# Designing a minibinder against MinC

A phenylalanine sits on a helix of MinC, where a hydrophobic patch meets a row of lysines. This probable septum site-determining protein from Pseudomonadota is our target, and our binder has 80 residues. Every structure and binding outcome here is computed, not measured.

Target: MMVYIMNAFDIKSTKMDVLSISLHTSDLFDLEDVLVKLGKKFQESGVVPFVLDVQEFDYPESLDLAALVSLFSRHGMQILGLKHSNERWAAAAMKYHLLFCLSHSENVKELGQVEVQKTEDGQKARKTVLITSPVRTGQQVYAEDGDLIVTGAVSQGAELIADGNIHIYAPMRGRALAGAKGDTSARIFIHSMQAELVSVAGIYRNFEQDLPNHLHKQPVQILLQDNRLVISAIGSE

Starting binder: MIKILSPKEAAEAFKKYYPKYKDIDESNLEAFRSGNKIVFIFKDKDGKIFLAVVKDGKPIFMIELPSRELAKEAAKAILS

Predicted starting complex, target first:
Amino acid sequence: MMVYIMNAFDIKSTKMDVLSISLHTSDLFDLEDVLVKLGKKFQESGVVPFVLDVQEFDYPESLDLAALVSLFSRHGMQILGLKHSNERWAAAAMKYHLLFCLSHSENVKELGQVEVQKTEDGQKARKTVLITSPVRTGQQVYAEDGDLIVTGAVSQGAELIADGNIHIYAPMRGRALAGAKGDTSARIFIHSMQAELVSVAGIYRNFEQDLPNHLHKQPVQILLQDNRLVISAIGSE
Amino acid sequence: MIKILSPKEAAEAFKKYYPKYKDIDESNLEAFRSGNKIVFIFKDKDGKIFLAVVKDGKPIFMIELPSRELAKEAAKAILS
């Protein structure tokens, strides 16, 4: 039975409300003068996480990010990420182990970025879990009551599980189990097919023997048809 | 000593230091002054509460806070 397997850890989506600070000066003395007083209130309430909005600064070189992170941390305020409308800040955020939040321009929003605000007000809200990092050997990802989308490479010995569909836009070398609670309509989509095992609704196929050459490293979909796993190429022209 | 600015004084001061910040509900704007610091507390159009600090005529930062009560406590701490 490959519906649910014990693992070293579980990965699930979660939400956290994070407050924001819009930085208006780079002067560390003026910042600390204010933070000494404000931080005492936050330290009494525990460590408070923030996103630092640096929109007023055009270039990362204008800020001493290490000093800023340290300054806020000393006063009970943990900076989790930077926010800016220009992607040039992404590398700076990564260098200091901060998340990067790309903000949008009012003019760009005119094109109507899809489905962000409120896509569903019905009774059956499906959560889609998105994993953008590699899934390595020994790791397991489970999307409970929803679909799983993975854009990072999936190593041999890694396991992806979802109650709904699984989409893998990367090389897939591990195991994928869709429809884990018995949903026979679930499908698995794989950009580069190298999987060890695939399963839909508990019906699985093991590829210990070689996968047919015409499917190896090809884009495929996997579904149940007449209680049999069908693996077919997609967009393979 | 903390001075509470009138609604008119608060609006004028806010426009002076944040001239590009146009989407404020001025009826929910409060401002407090002590020495070289001014602290503003206001609501944006989405109902989010903000605290902004000006020191020596220079904006320092603007922070979103979960409640107006906490913002007032923070303002007292900053201006004490």

That phenylalanine is target F42, touched by binder I63 and L65. The binder's fourth strand forms backbone hydrogen bonds with target S20, S22, H24 and T25. Binder F61 rests against target I21, V34, L35 and L38, while binder K55 forms salt bridges with target D30 and D33. Each step modifies the running best, initially this design.

## 1. P66V and I78V

Does binding rise after P66V and I78V?

Prediction: No, it stays flat. In a binder loop, V66 meets target L19, which proline only grazes. On the binder's second helix, the smaller V78 still reaches target V34 and L38. Neither replacement is kept.

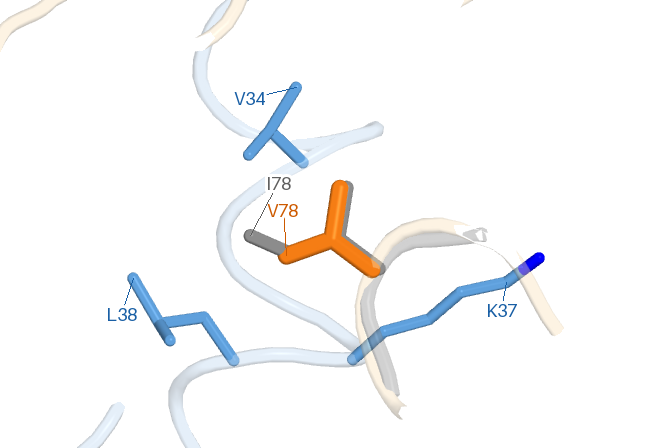
I78V beside target V34, K37 and L38, with the old side chain gray, the new one orange and target residues blue. Each close-up shows one of several predicted models, with close polar atoms joined by dashes; the text follows the consensus of the predictions, so the two can differ.

## 2. K55E and I60F

Is the variant with K55E and I60F predicted to bind more strongly?

Prediction: No, it appears to bind far more weakly. The binder cannot be placed reliably, so its new contacts are unknown. Glutamate may repel target D30 and D33, or phenylalanine may crowd target T25, D30 and L31, where isoleucine fits. Both are dropped.

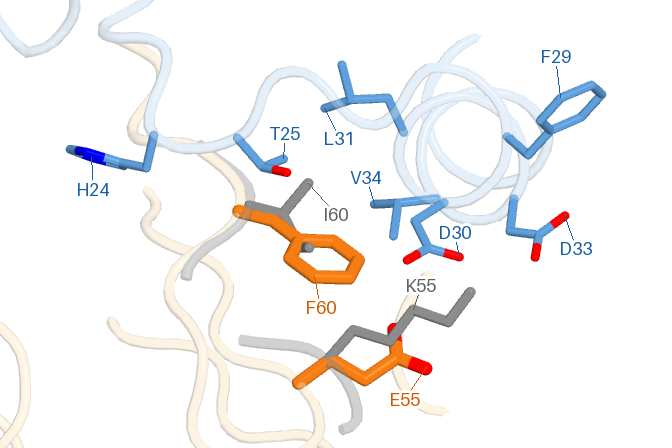
I60F and K55E with target H24, T25, D30, L31 and D33.

## 3. I60R

What would you expect from I60R?

Prediction: Expect much weaker binding, likely. On the fourth strand, arginine gains a salt bridge to target D30 but loses isoleucine's packing against target T25 and L31 and the backbone bond to T25. Binder K55 also loses target D30, suggesting that the new charge displaces an existing partner. I60 stays.

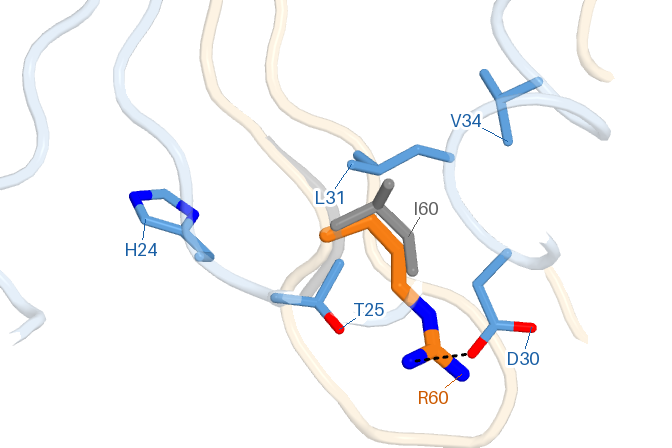
I60R with target H24, T25, D30 and L31.

## 4. L70V

Does binding rise after L70V?

Prediction: No, it stays flat. Leucine on the second helix only brushes target F42, and valine makes no lasting contact, so there is probably little to lose. The running best is unchanged.

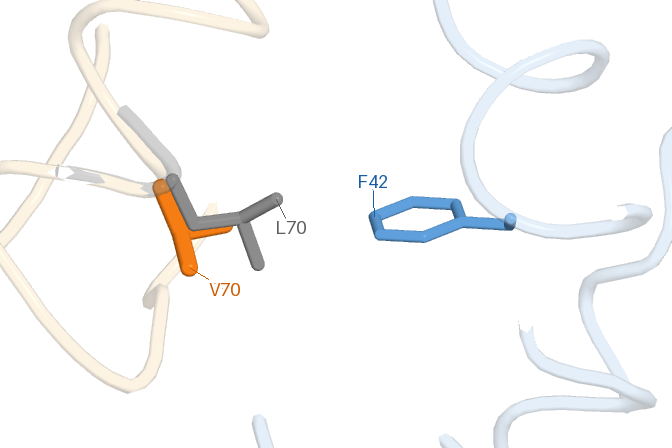
L70V beside target F42.

## 5. A77D

Is the A77D variant predicted to bind more strongly?

Prediction: No, it appears comparable. Alanine on the second helix scarcely reaches target K37 and K41, whereas aspartate forms a salt bridge with K41. Lost packing nearby, including binder I78 against target L38, may offset that gain. A77 stays.

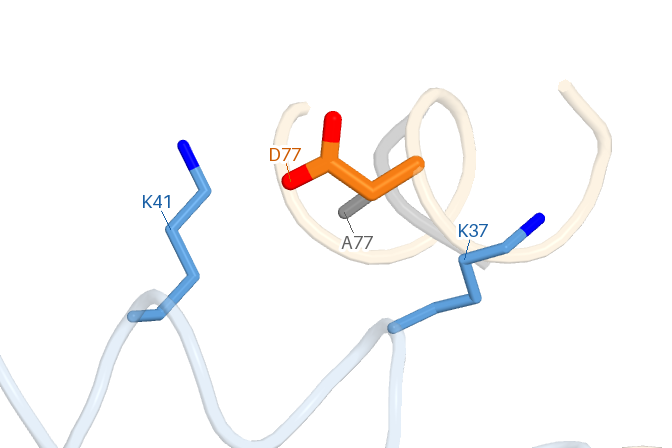
A77D with target K37 and K41.

## 6. V53W

What would you expect if V53W were applied?

Prediction: Expect far weaker binding, likely. Both side chains reach target V34 from the third strand, but with tryptophan, binder K37 loses its salt bridge to target D33, and binder K55 its bridge to target D30. The bulky ring plausibly pushes these partners apart. V53 stays.

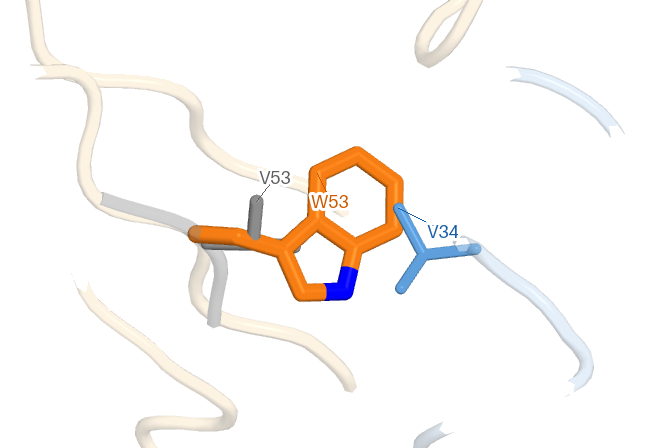
V53W beside target V34.

## 7. L65M

Does binding rise after L65M?

Prediction: Yes, it rises. This loop position touches target F42 before and after. Elsewhere, binder F61 gains target L31 and binder I63 gains target L38, although binder E73 loses its salt bridge to target K41. Flexible, unbranched methionine may let the neighboring strand settle closer. This variant becomes the running best.

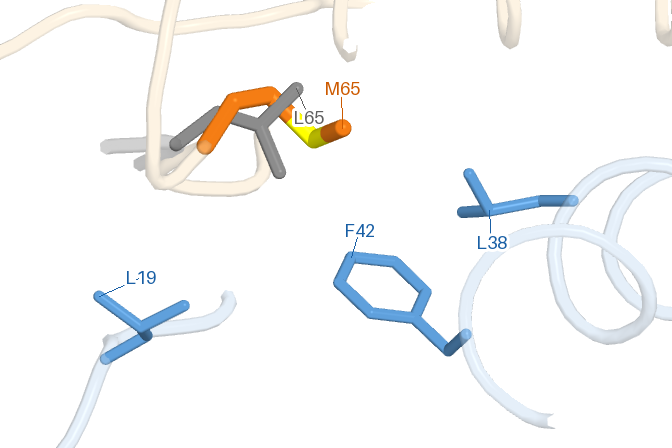
L65M with target L19, L38 and F42.

## 8. Y18S and E64F

Is the variant with Y18S and E64F predicted to bind more strongly?

Prediction: No, it appears to bind far more weakly. In a binder loop, serine gives up tyrosine's contact with target H24, which binder M62 also loses. On the fourth strand, F64 retains backbone pairing with target S20 but lacks glutamate's additional hydrogen bond to that backbone. Either replacement could be responsible, and neither is kept.

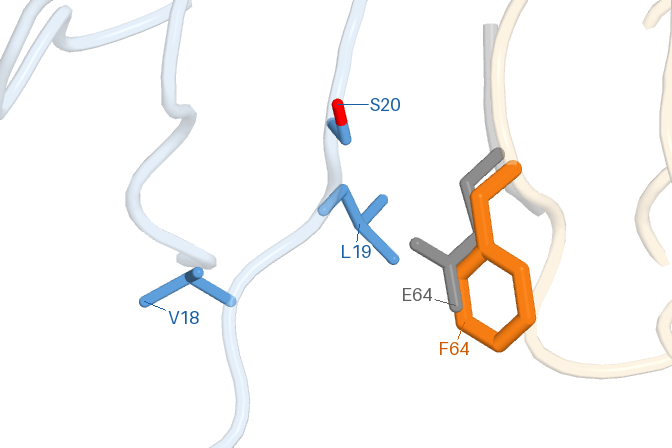
E64F with target V18, L19 and S20.

## 9. K55H

What would you expect from K55H?

Prediction: Expect weaker binding, likely. Lysine on the third strand bridges to target D30 and D33, while histidine merely skims D33. Shorter and mostly uncharged, it probably suits this acidic pair less well. K55 stays.

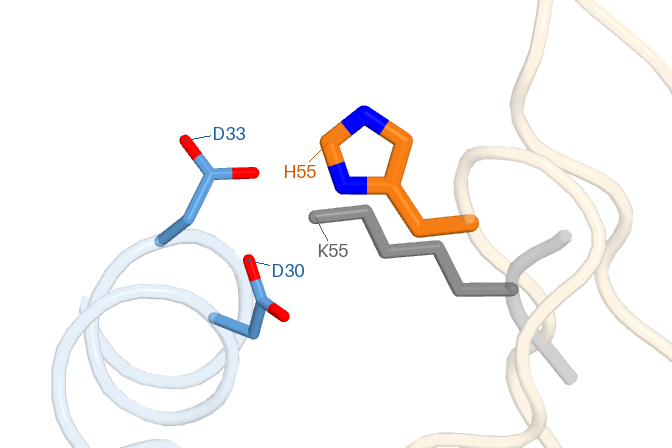
K55H with target D30 and D33.

## 10. K55Y

Does binding rise after K55Y?

Prediction: No, it falls. Tyrosine lies against target D30 and D33 and hydrogen-bonds to D33, but lysine's salt bridges disappear, as does the one from binder K37 to target D33. Neutral contact apparently cannot substitute for charge here. The replacement is dropped.

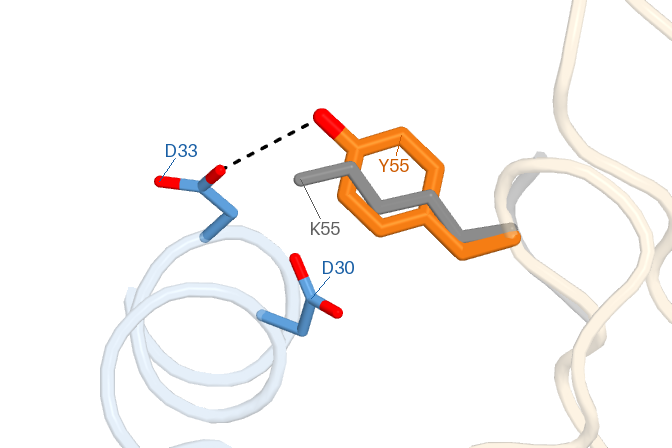
K55Y with target D30 and D33.

## 11. I63V

Is the I63V variant predicted to bind more strongly?

Prediction: No, it appears comparable. On the fourth strand, valine keeps target I21 and F50 but loses target L38 and F42. Binder M65 and L70 respectively pick up those contacts, which may compensate. I63 stays.

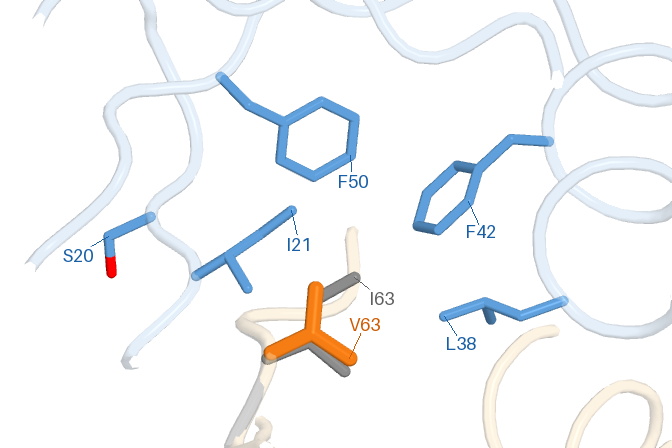
I63V with target I21, L38, F42 and F50.

## 12. A77E

What would you expect if A77E were applied?

Prediction: Expect roughly unchanged binding. Reaching farther than alanine, glutamate leans on target K37 and forms a salt bridge with target K40. As with aspartate here, the pairing may earn little because water competes for these charges. A77 stays.

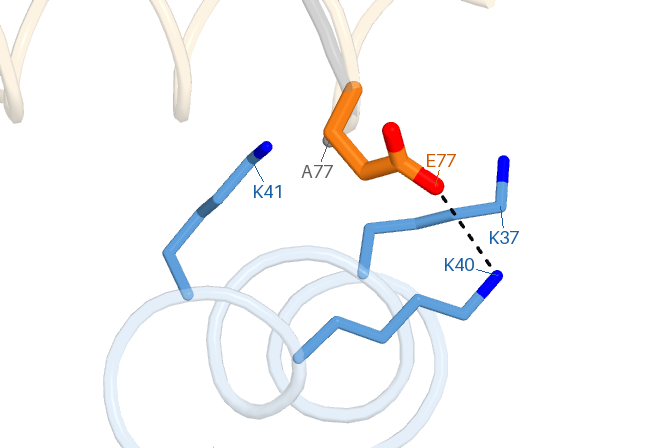
A77E with target K37, K40 and K41, the old binder overlaid on the new pose.

## 13. A74D

Does binding rise after A74D?

Prediction: No, it falls sharply. Alanine on the second helix lightly touches target L38 and K41. Aspartate forms a salt bridge with K41 but presses against L38, and binder I63 loses target L38 and F42. A charge against this hydrophobic patch is probably costly. A74 stays.

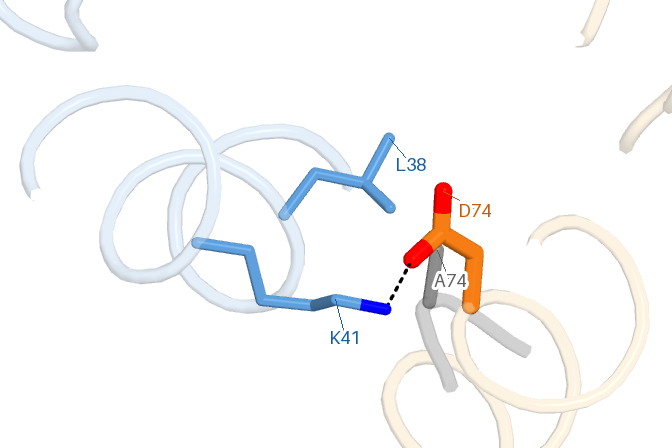
A74D with target L38 and K41.

## 14. K55Y and I78V

Is the variant with K55Y and I78V predicted to bind more strongly?

Prediction: No, it appears to bind more weakly. Valine preserves contact with target V34 and L38, while tyrosine again trades salt bridges for a hydrogen bond to target D33. Step 10 makes K55Y the likelier cause. Neither is kept.

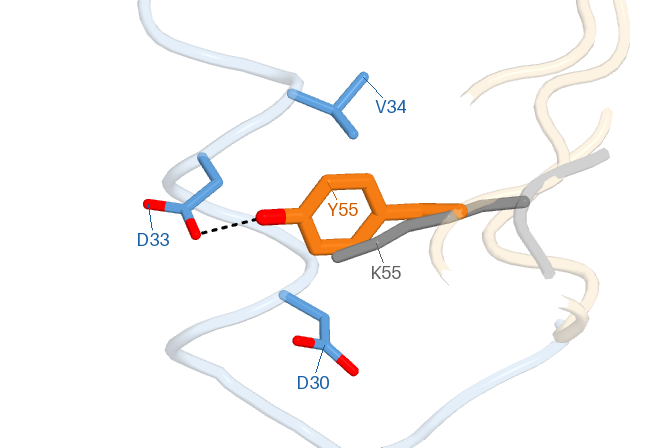
K55Y with target D30, D33 and V34.

## 15. I60L and L70F

What would you expect from I60L together with L70F?

Prediction: Expect stronger binding, probably. Binder L60 keeps the backbone bonds to target H24 and T25 while shifting contact from target L31 to V34. Binder F70 rests against target K41 and F42, which leucine hardly reaches. Either leucine's shape or the ring's reach could explain the gain, since neither is tested alone. Both are kept.

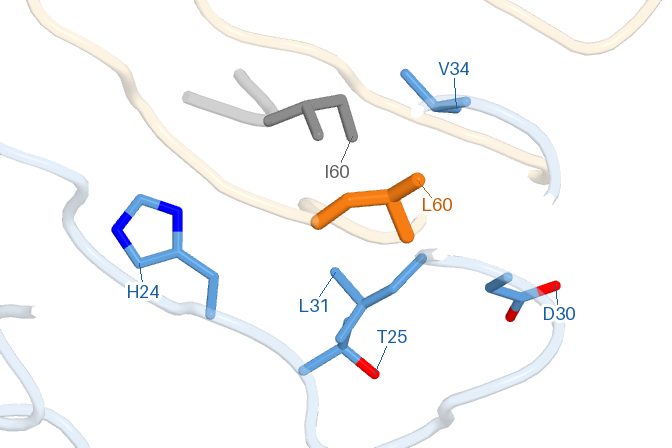
I60L with target H24, T25, D30, L31 and V34.

## What does MinC want from a binder?

The overall best carries I60L, L65M and L70F. Its interface is confidently modelled, and it is predicted to bind more strongly than the starting design.

Final binder: MIKILSPKEAAEAFKKYYPKYKDIDESNLEAFRSGNKIVFIFKDKDGKIFLAVVKDGKPLFMIEMPSREFAKEAAKAILS

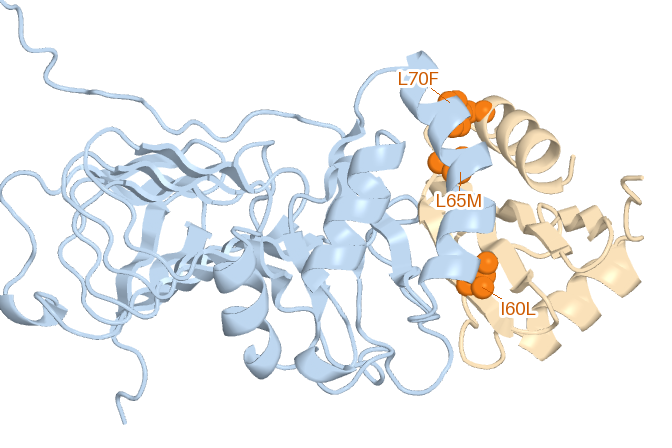
The final complex, with the target pale blue, the binder pale orange and the side chains of I60L, L65M and L70F as orange spheres.

The predictions favor a binder strand, residues 60 to 64, paired with the target backbone, with hydrophobic L60, F61 and I63 facing the target helix. Around target F42, they favor binder M65 and, at least alongside L60, aromatic F70. Opposite target D30 and D33, they favor positive K55, supported by binder K37. Binder Y18 and E64 seem worth retaining, though their separate roles are unresolved.

Valine is tolerated at binder positions 63 and 78, and acids at 77 bring no clear predicted gain. The predictions disfavor tryptophan's bulk at 53, losing the positive charge at 55, arginine at 60 and aspartate at 74. In these models, a new salt bridge does not repay disrupted hydrophobic packing.